Mutational analysis of a minibinder against a bacterial DUF4160 domain-containing protein

The starting design is a 70-residue minibinder that sets its strands and their connecting loops against a bacterial DUF4160 domain-containing protein. All structures and binding outcomes described here are computed predictions, not measurements.

Target sequence: MPVVLRVAGFKFFFYQADVANEPPHVHVIREGNEAKFWLDPVRVAREGRFRKSDLRGIERIIEDNLEFLLNAWKEEKSKHVNG

Starting design: MNVDVVYMDDAVAIQVDGLRAAAEGDTLYLATGDHDYVIAPADVDELLKMSPRELGEFVLRAFRERVLNQ

The two are predicted to dock like this:
């Protein structure tokens, strides 16, 4: 699965194995820093090396795009449907 | 070996056997904890052409050489 959203230099993506087995979440990377955010509800799961101000910005981007990200998660999950 | 790869236009993220790595530009980032990384040189254009298995093997080798100091 390629990057699902690009904003302000942040790249948001899903790992294939995560989509099959976990609650909705998104990974975000910028300049080698990676974080993980749950999507339902939106909440940081792993901060990585991001500063607090970056995490707040990432959270805002996720909230502004939440319907899109949840739909993208569901679409990717349906490709891995087991039955 | 369990490998999961996300190919981006100018970057790649790799998860292999619980280890996390990413490459952007000419730099490979090897995660050694939630907040810590070891960096190494890498050619992201070459990595983007590798299969998931090749990337997994590359990352495991990089961890051995750069993190475990073997």
């Amino acid at each position: 699965m390629p990057v699902v959203l690009r904003v302000a230099g942040f790249k948001f993506f899903f790992y294939q194995a995560d989509v099959a087995n976990e609650p909705p979440h998104v990974h975000v990377i910028r300049e080698g820093n990676e974080a993980k955010f749950w999507l339902d509800p939106v909440r940081v799961a792993r901060e990585g090396r991001f500063r607090k101000s970056d995490l707040r910005g990432i959270e805002r981007i996720i909230e502004d795009n939440l319907e899109f990200l949840l739909n993208a998660w569901k679409e990717e999950k349906s490709k891995h449907v087991n039955g | 070996m369990n490998v999961d790869v996300v190919y981006m236009d100018d970057a790649v993220a790799i998860q292999v056997d619980g280890l996390r790595a990413a490459a952007e530009g000419d730099t490979l980032y090897l995660a050694t904890g939630d907040h810590d990384y070891v960096i190494a040189p890498a050619d992201v254009d070459e990595l983007l052409k590798m299969s998931p298995r090749e990337l997994g093997e590359f990352v495991l080798r990089a961890f051995r050489e750069r993190v475990l100091n073997q």

Target residues are labelled as such throughout, and all others belong to the binder. V6 and A13 rest on target F13 and Y15, Q15 also meets target Y15, and M8 lies among target V3, K11, F13 and I29. D4 hydrogen-bonds to the backbone of target Q16 and A17. Salt bridges join D9 to target R6, D10 and E24 to target K11, and R20 to target E34. Further along, Y29 lies against target E31 and G32, while D34, H35 and Y37 follow the target from R46 to R49.

Round 1. When V6L/I14L is applied, binding is predicted to weaken, and the starting design remains the running best. V6 originally sits against target F13 and Y15, while I14 only grazes target Y15. The variant cannot be placed reliably on the target. A longer side chain at position 6 may crowd the aromatic rings, but the two mutations are not tested separately.

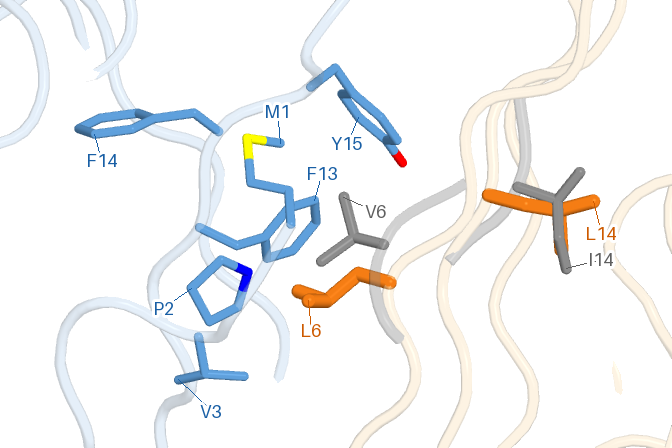
V6L/I14L near target V3, F13 and Y15, with old side chains in gray, new ones in orange and target residues in blue. These views use one predicted model apiece and draw its polar contacts as dashes; the description keeps to bonds found in a majority of the models.

Round 2. Once H35N/Y37R is in the sequence, affinity is expected to be higher, and both mutations are carried forward. N35 keeps the histidine's hydrogen bond to the backbone of target G48. R37 lies against target R49 as the tyrosine did, and adds hydrogen bonds to target N33 and the backbone of target G32. These may outweigh the like charge of target R49 and the loss of the salt bridge between E24 and target K11, although this round credits neither mutation alone.

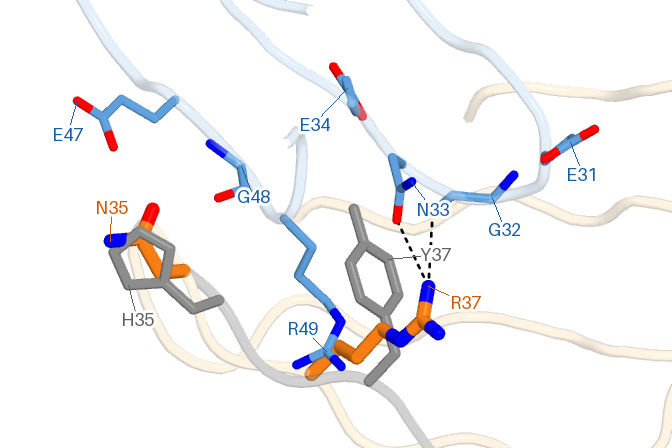
H35N/Y37R beside target G32, N33, G48 and R49.

Round 3. Introduced into the binder, D9W compromises the predicted affinity and is dropped. In the running best, D9 makes only marginal contact with target R6, and the variant has no dependable pose. A bulky, neutral ring plausibly forfeits the attraction between an acidic loop and that arginine.

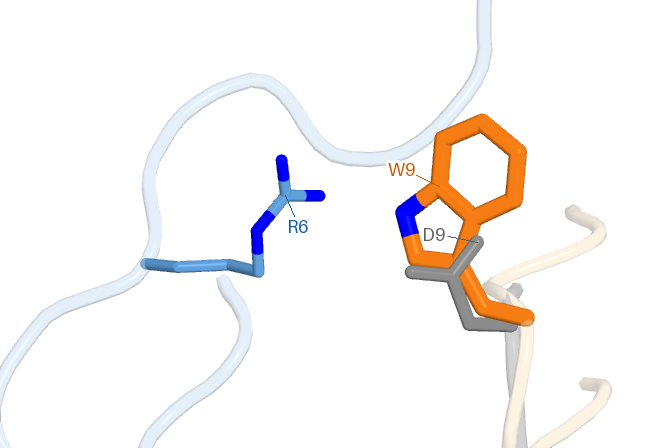
D9W beside target R6.

Round 4. Carrying A11V/E24D, the binder is predicted to bind better than the running best, which it replaces. A11 has no consistent target contact, whereas V11 just reaches target K11 and I29. The shorter D24 gives up hydrogen bonds to the backbone of target E31 and G32 and now only skims them. These contacts do not explain the gain.

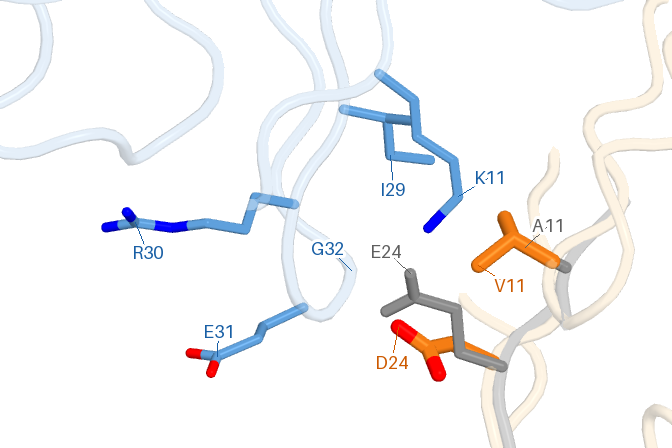
A11V/E24D with target K11, I29, E31 and G32.

Round 5. When Q15Y is applied, modelled binding weakens sharply, so glutamine stays. In the running best, Q15 both leans on target Y15 and hydrogen-bonds to target D18. The variant's placement is uncertain, but a rigid ring may be unable to serve both partners as the flexible amide does.

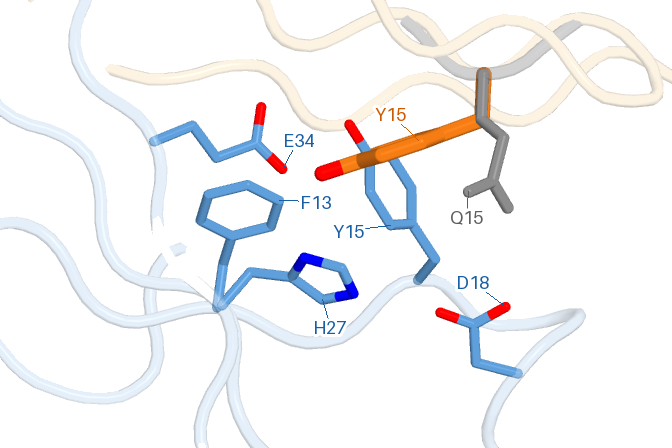
Q15Y, overlaid on the earlier design's pose, with target F13, Y15, D18, H27 and E34.

Round 6. With D4H/Y29R in the sequence, affinity is expected to be much lower, and the pair is discarded. Beforehand, D4 accepts hydrogen bonds from the backbone of target Q16 and A17, and Y29 covers target G32. No trustworthy arrangement emerges afterwards. Aspartate suits the exposed amides at the start of a helix, so its loss may be costly, but either mutation could be responsible.

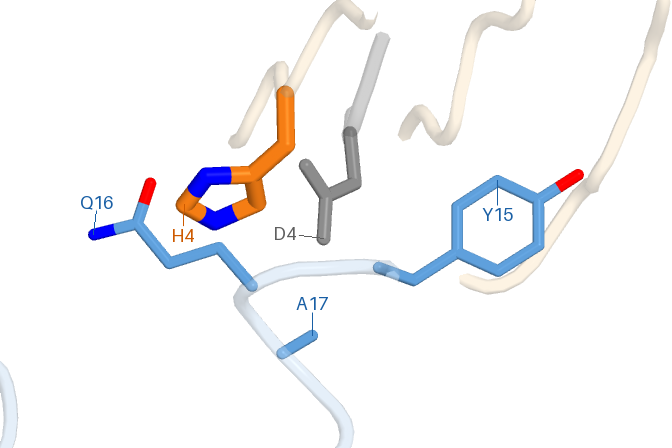
D4H beside target Y15, Q16 and A17.

Round 7. Introduced together, A13E/Y29R severely compromises the computed affinity and is not retained. A13 normally tucks against target F13 and Y15, and Y29 against target G32, but the new contacts cannot be assigned. Burying a carboxylate against aromatic rings would be unfavorable. However, Y29R is shared with round 6 and could account for both losses.

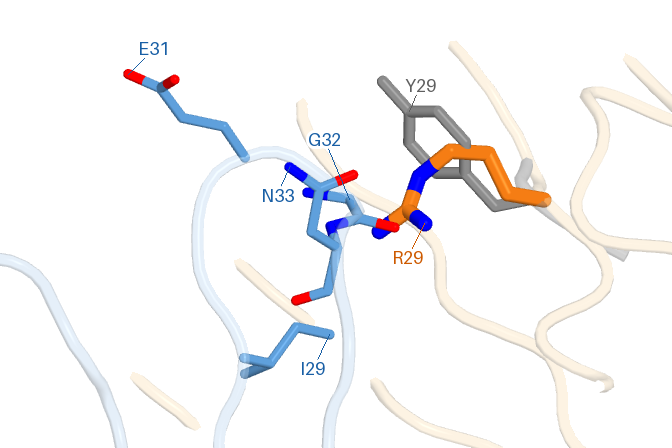
Y29R, overlaid on the earlier design's pose, with target I29, E31, G32 and N33.

Round 8. Carrying A21I, the binder is predicted to bind far worse than the running best, and alanine is kept. A21 only brushes target Y15, and the variant finds no well-defined position, so the contacts say little about the cause. A branched side chain may need more room than this strand position offers.

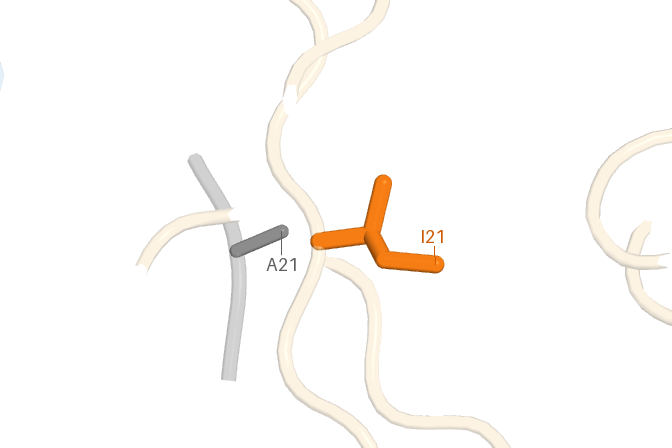
A21I on the binder, with no target residue near enough to be drawn.

Round 9. When Q15H/D24E is applied, binding is predicted to weaken greatly, and neither mutation is adopted. The complex is too uncertain to show what becomes of the contacts between Q15 and target Y15 and D18, or of the light touch of D24 on target E31 and G32. Since D24E restores a residue present in earlier running bests, and round 5 shows position 15 to be sensitive, histidine is the likelier cause, though it is not isolated.

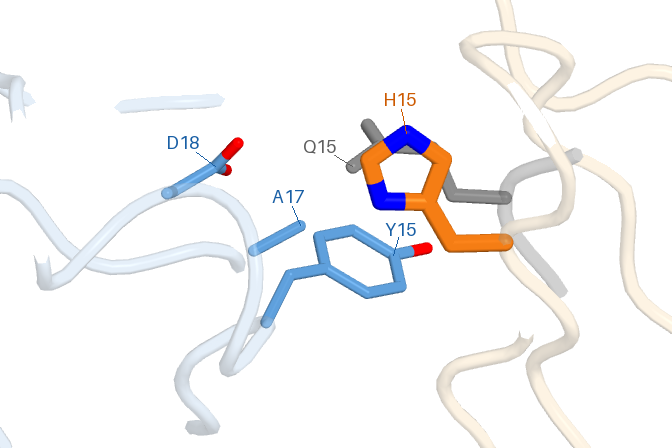
Q15H beside target Y15, A17 and D18.

Round 10. Once Y7W is in the sequence, predicted affinity is lower, so tyrosine remains. Y7 grazes target M1, and W7 grazes target M1 and V3. The larger ring gains no substantial packing, and such peripheral contacts leave the decline unexplained.

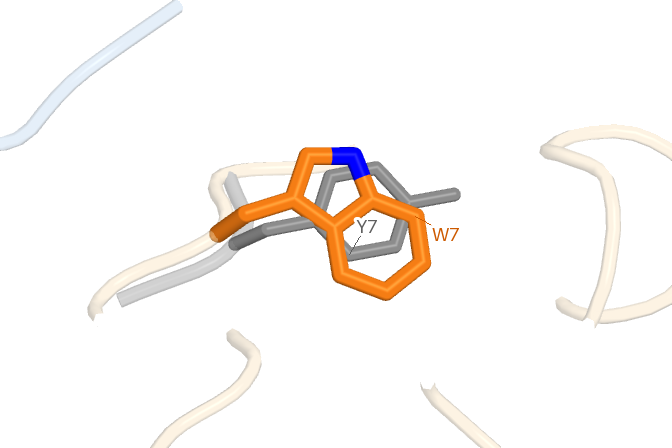
Y7W on the binder, with no target residue within drawing range.

Round 11. Introduced into the binder, Y7R/M8L gives a much poorer modelled affinity and is set aside. Position 7 exchanges a faint contact with target M1 for one with target V3. L8 still meets target V3, K11 and F13 but no longer packs against target I29, and R37 loses its bond to the backbone of target G32. Methionine's longer, unbranched chain may span this patch better, although Y7R could also contribute.

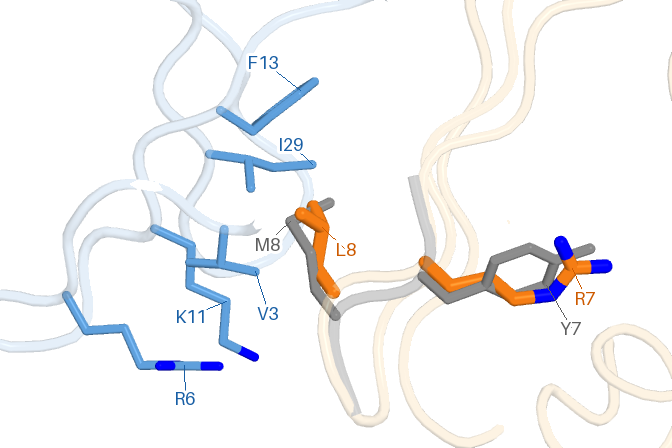
Y7R/M8L with target V3, K11, F13 and I29.

Round 12. Carrying D9A, the binder is expected to bind far worse than the running best, which stands. D9 by now forms a salt bridge with target R6 again. Alanine cannot supply one, and the variant has no reliable pose. Since both a small and a large neutral residue do worse here, the charge probably matters.

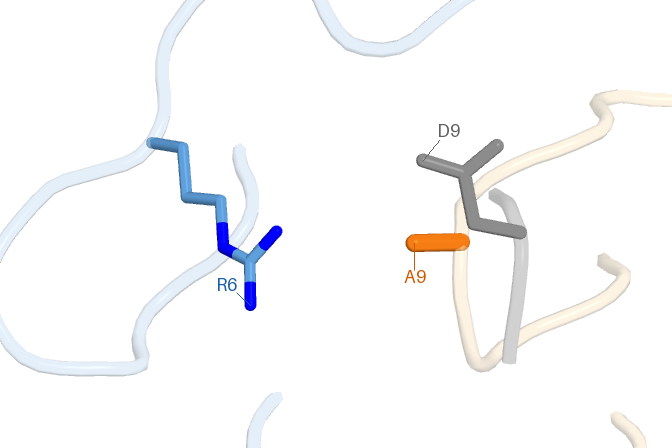
D9A beside target R6.

Round 13. When A31Y is applied, binding is predicted to strengthen, and the mutation joins the running best. A31 makes no lasting contact, whereas Y31 lies against target G32 and E34 and hydrogen-bonds to the backbone of target G32. Elsewhere, R20 regains its salt bridge with target E34, D34 gains a backbone hydrogen bond with target G48, and D10 loses its bridge to target K11. Tyrosine appears to fill unused space with a ring for packing and a hydroxyl for bonding.

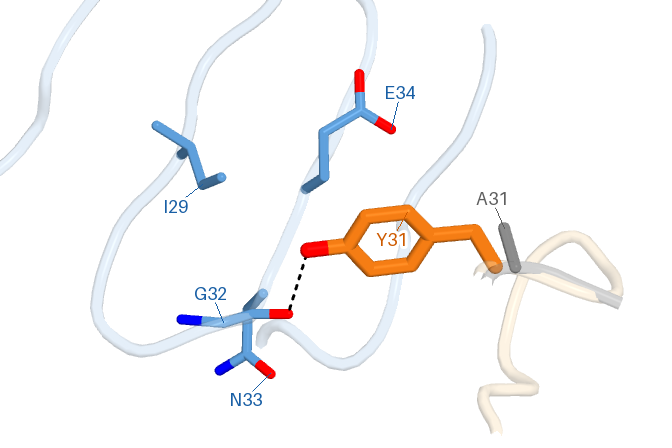
A31Y with target I29, G32, N33 and E34.

Round 14. Once N35H restores the original histidine, computed affinity is higher, and the mutation is kept. By this stage N35 only skims target E47, G48 and R49, whereas H35 hydrogen-bonds through its own backbone to target R49. D10 recovers its bridge to target K11, while Y31 loses its packing against target G32. Histidine may help by positioning the loop. The result also points to Y37R as the source of the gain in round 2, although the surrounding sequence has since changed.

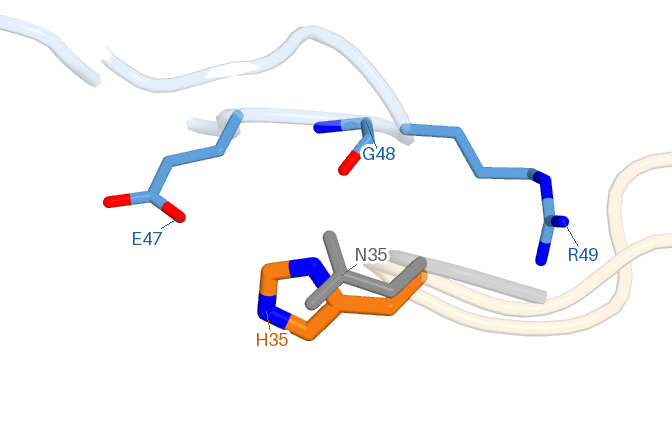
N35H beside target E47, G48 and R49.

Round 15. Introduced as a pair, R20L/D24N greatly reduces the predicted affinity and is rejected. L20 lies against target Y15, H27 and R46, removing a like charge beside target R46 but also the salt bridge to target E34. N24 loses even the light contact with target E31 and G32. G33 gains a backbone hydrogen bond to target R46, but D34 parts from that residue and H35 loses its bond to target R49. The added packing seems not to repay the lost polar contacts, though neither mutation is isolated.

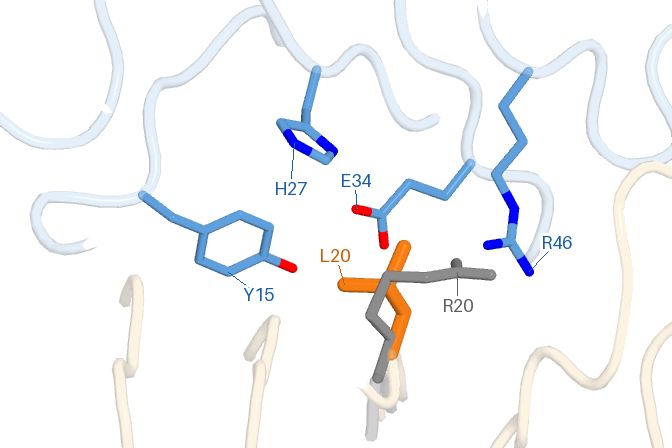
R20L with target Y15, H27, E34 and R46.

Round 16. Carrying R37G, the binder is modelled to bind worse than the running best, so arginine stays. Glycine loses the hydrogen bonds to target G32 and N33 and scarcely reaches target R49, while D34 loses its contacts with target R46 and G48. Arginine's reach and hydrogen bonding thus appear to be worth the nearby positive charge.

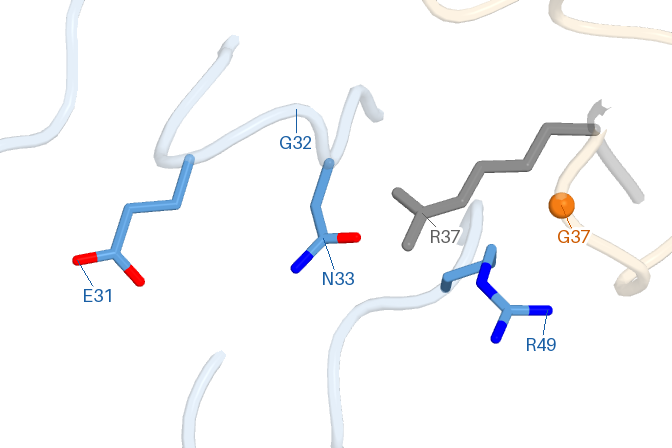
R37G with target E31, G32, N33 and R49.

Round 17. When A13L is applied, binding is predicted to weaken sharply, and the running best is unchanged. Leucine meets target F13 and Y15 just as alanine does, and Y31 regains its packing against target G32, so the contacts do not account for the loss. Possibly only a small side chain lets the strand settle properly against these rings.

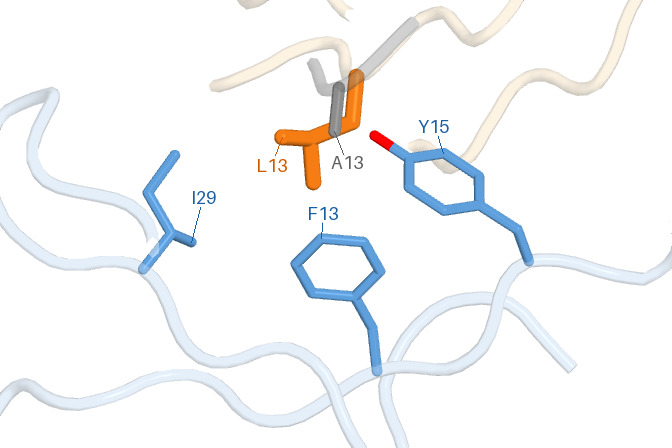
A13L with target F13, Y15 and I29.

The best design overall is that of round 14, which differs from the start by A11V/E24D/A31Y/Y37R. Its interface is modelled with confidence, and it is predicted to bind far better than the starting design.

Final design: MNVDVVYMDDVVAIQVDGLRAAADGDTLYLYTGDHDRVIAPADVDELLKMSPRELGEFVLRAFRERVLNQ

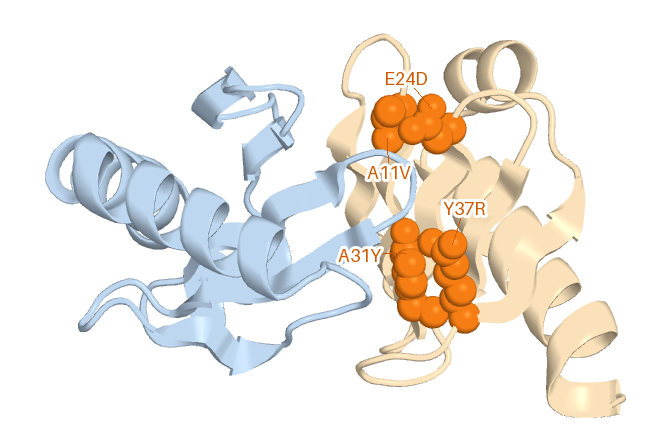
The final complex, with the target in pale blue, the binder in pale orange and the side chains that differ from the start as orange spheres.

Against this target, the predictions favor compact nonpolar residues, V6 and A13, on target F13 and Y15, with a flexible M8 extending to target I29. Around this center they favor matched polar partners: D4 at the backbone of target Q16 and A17, Q15 at target D18, acidic D9 and D10 opposite target R6 and K11, and basic R20 opposite target E34. Long hydrogen-bonding side chains, Y31 and R37, engage the backbone of target G32 alongside the ring of Y29, while D34 and H35 hold the target from R46 to R49.

Single mutations argue against added bulk at positions 13 and 21, a neutral residue at 9, tyrosine at 15, tryptophan at 7, asparagine at 35 and glycine at 37. Replacing D4, V6, M8, R20 or Y29 also appears unfavorable in the predictions, but that evidence comes only from paired mutations.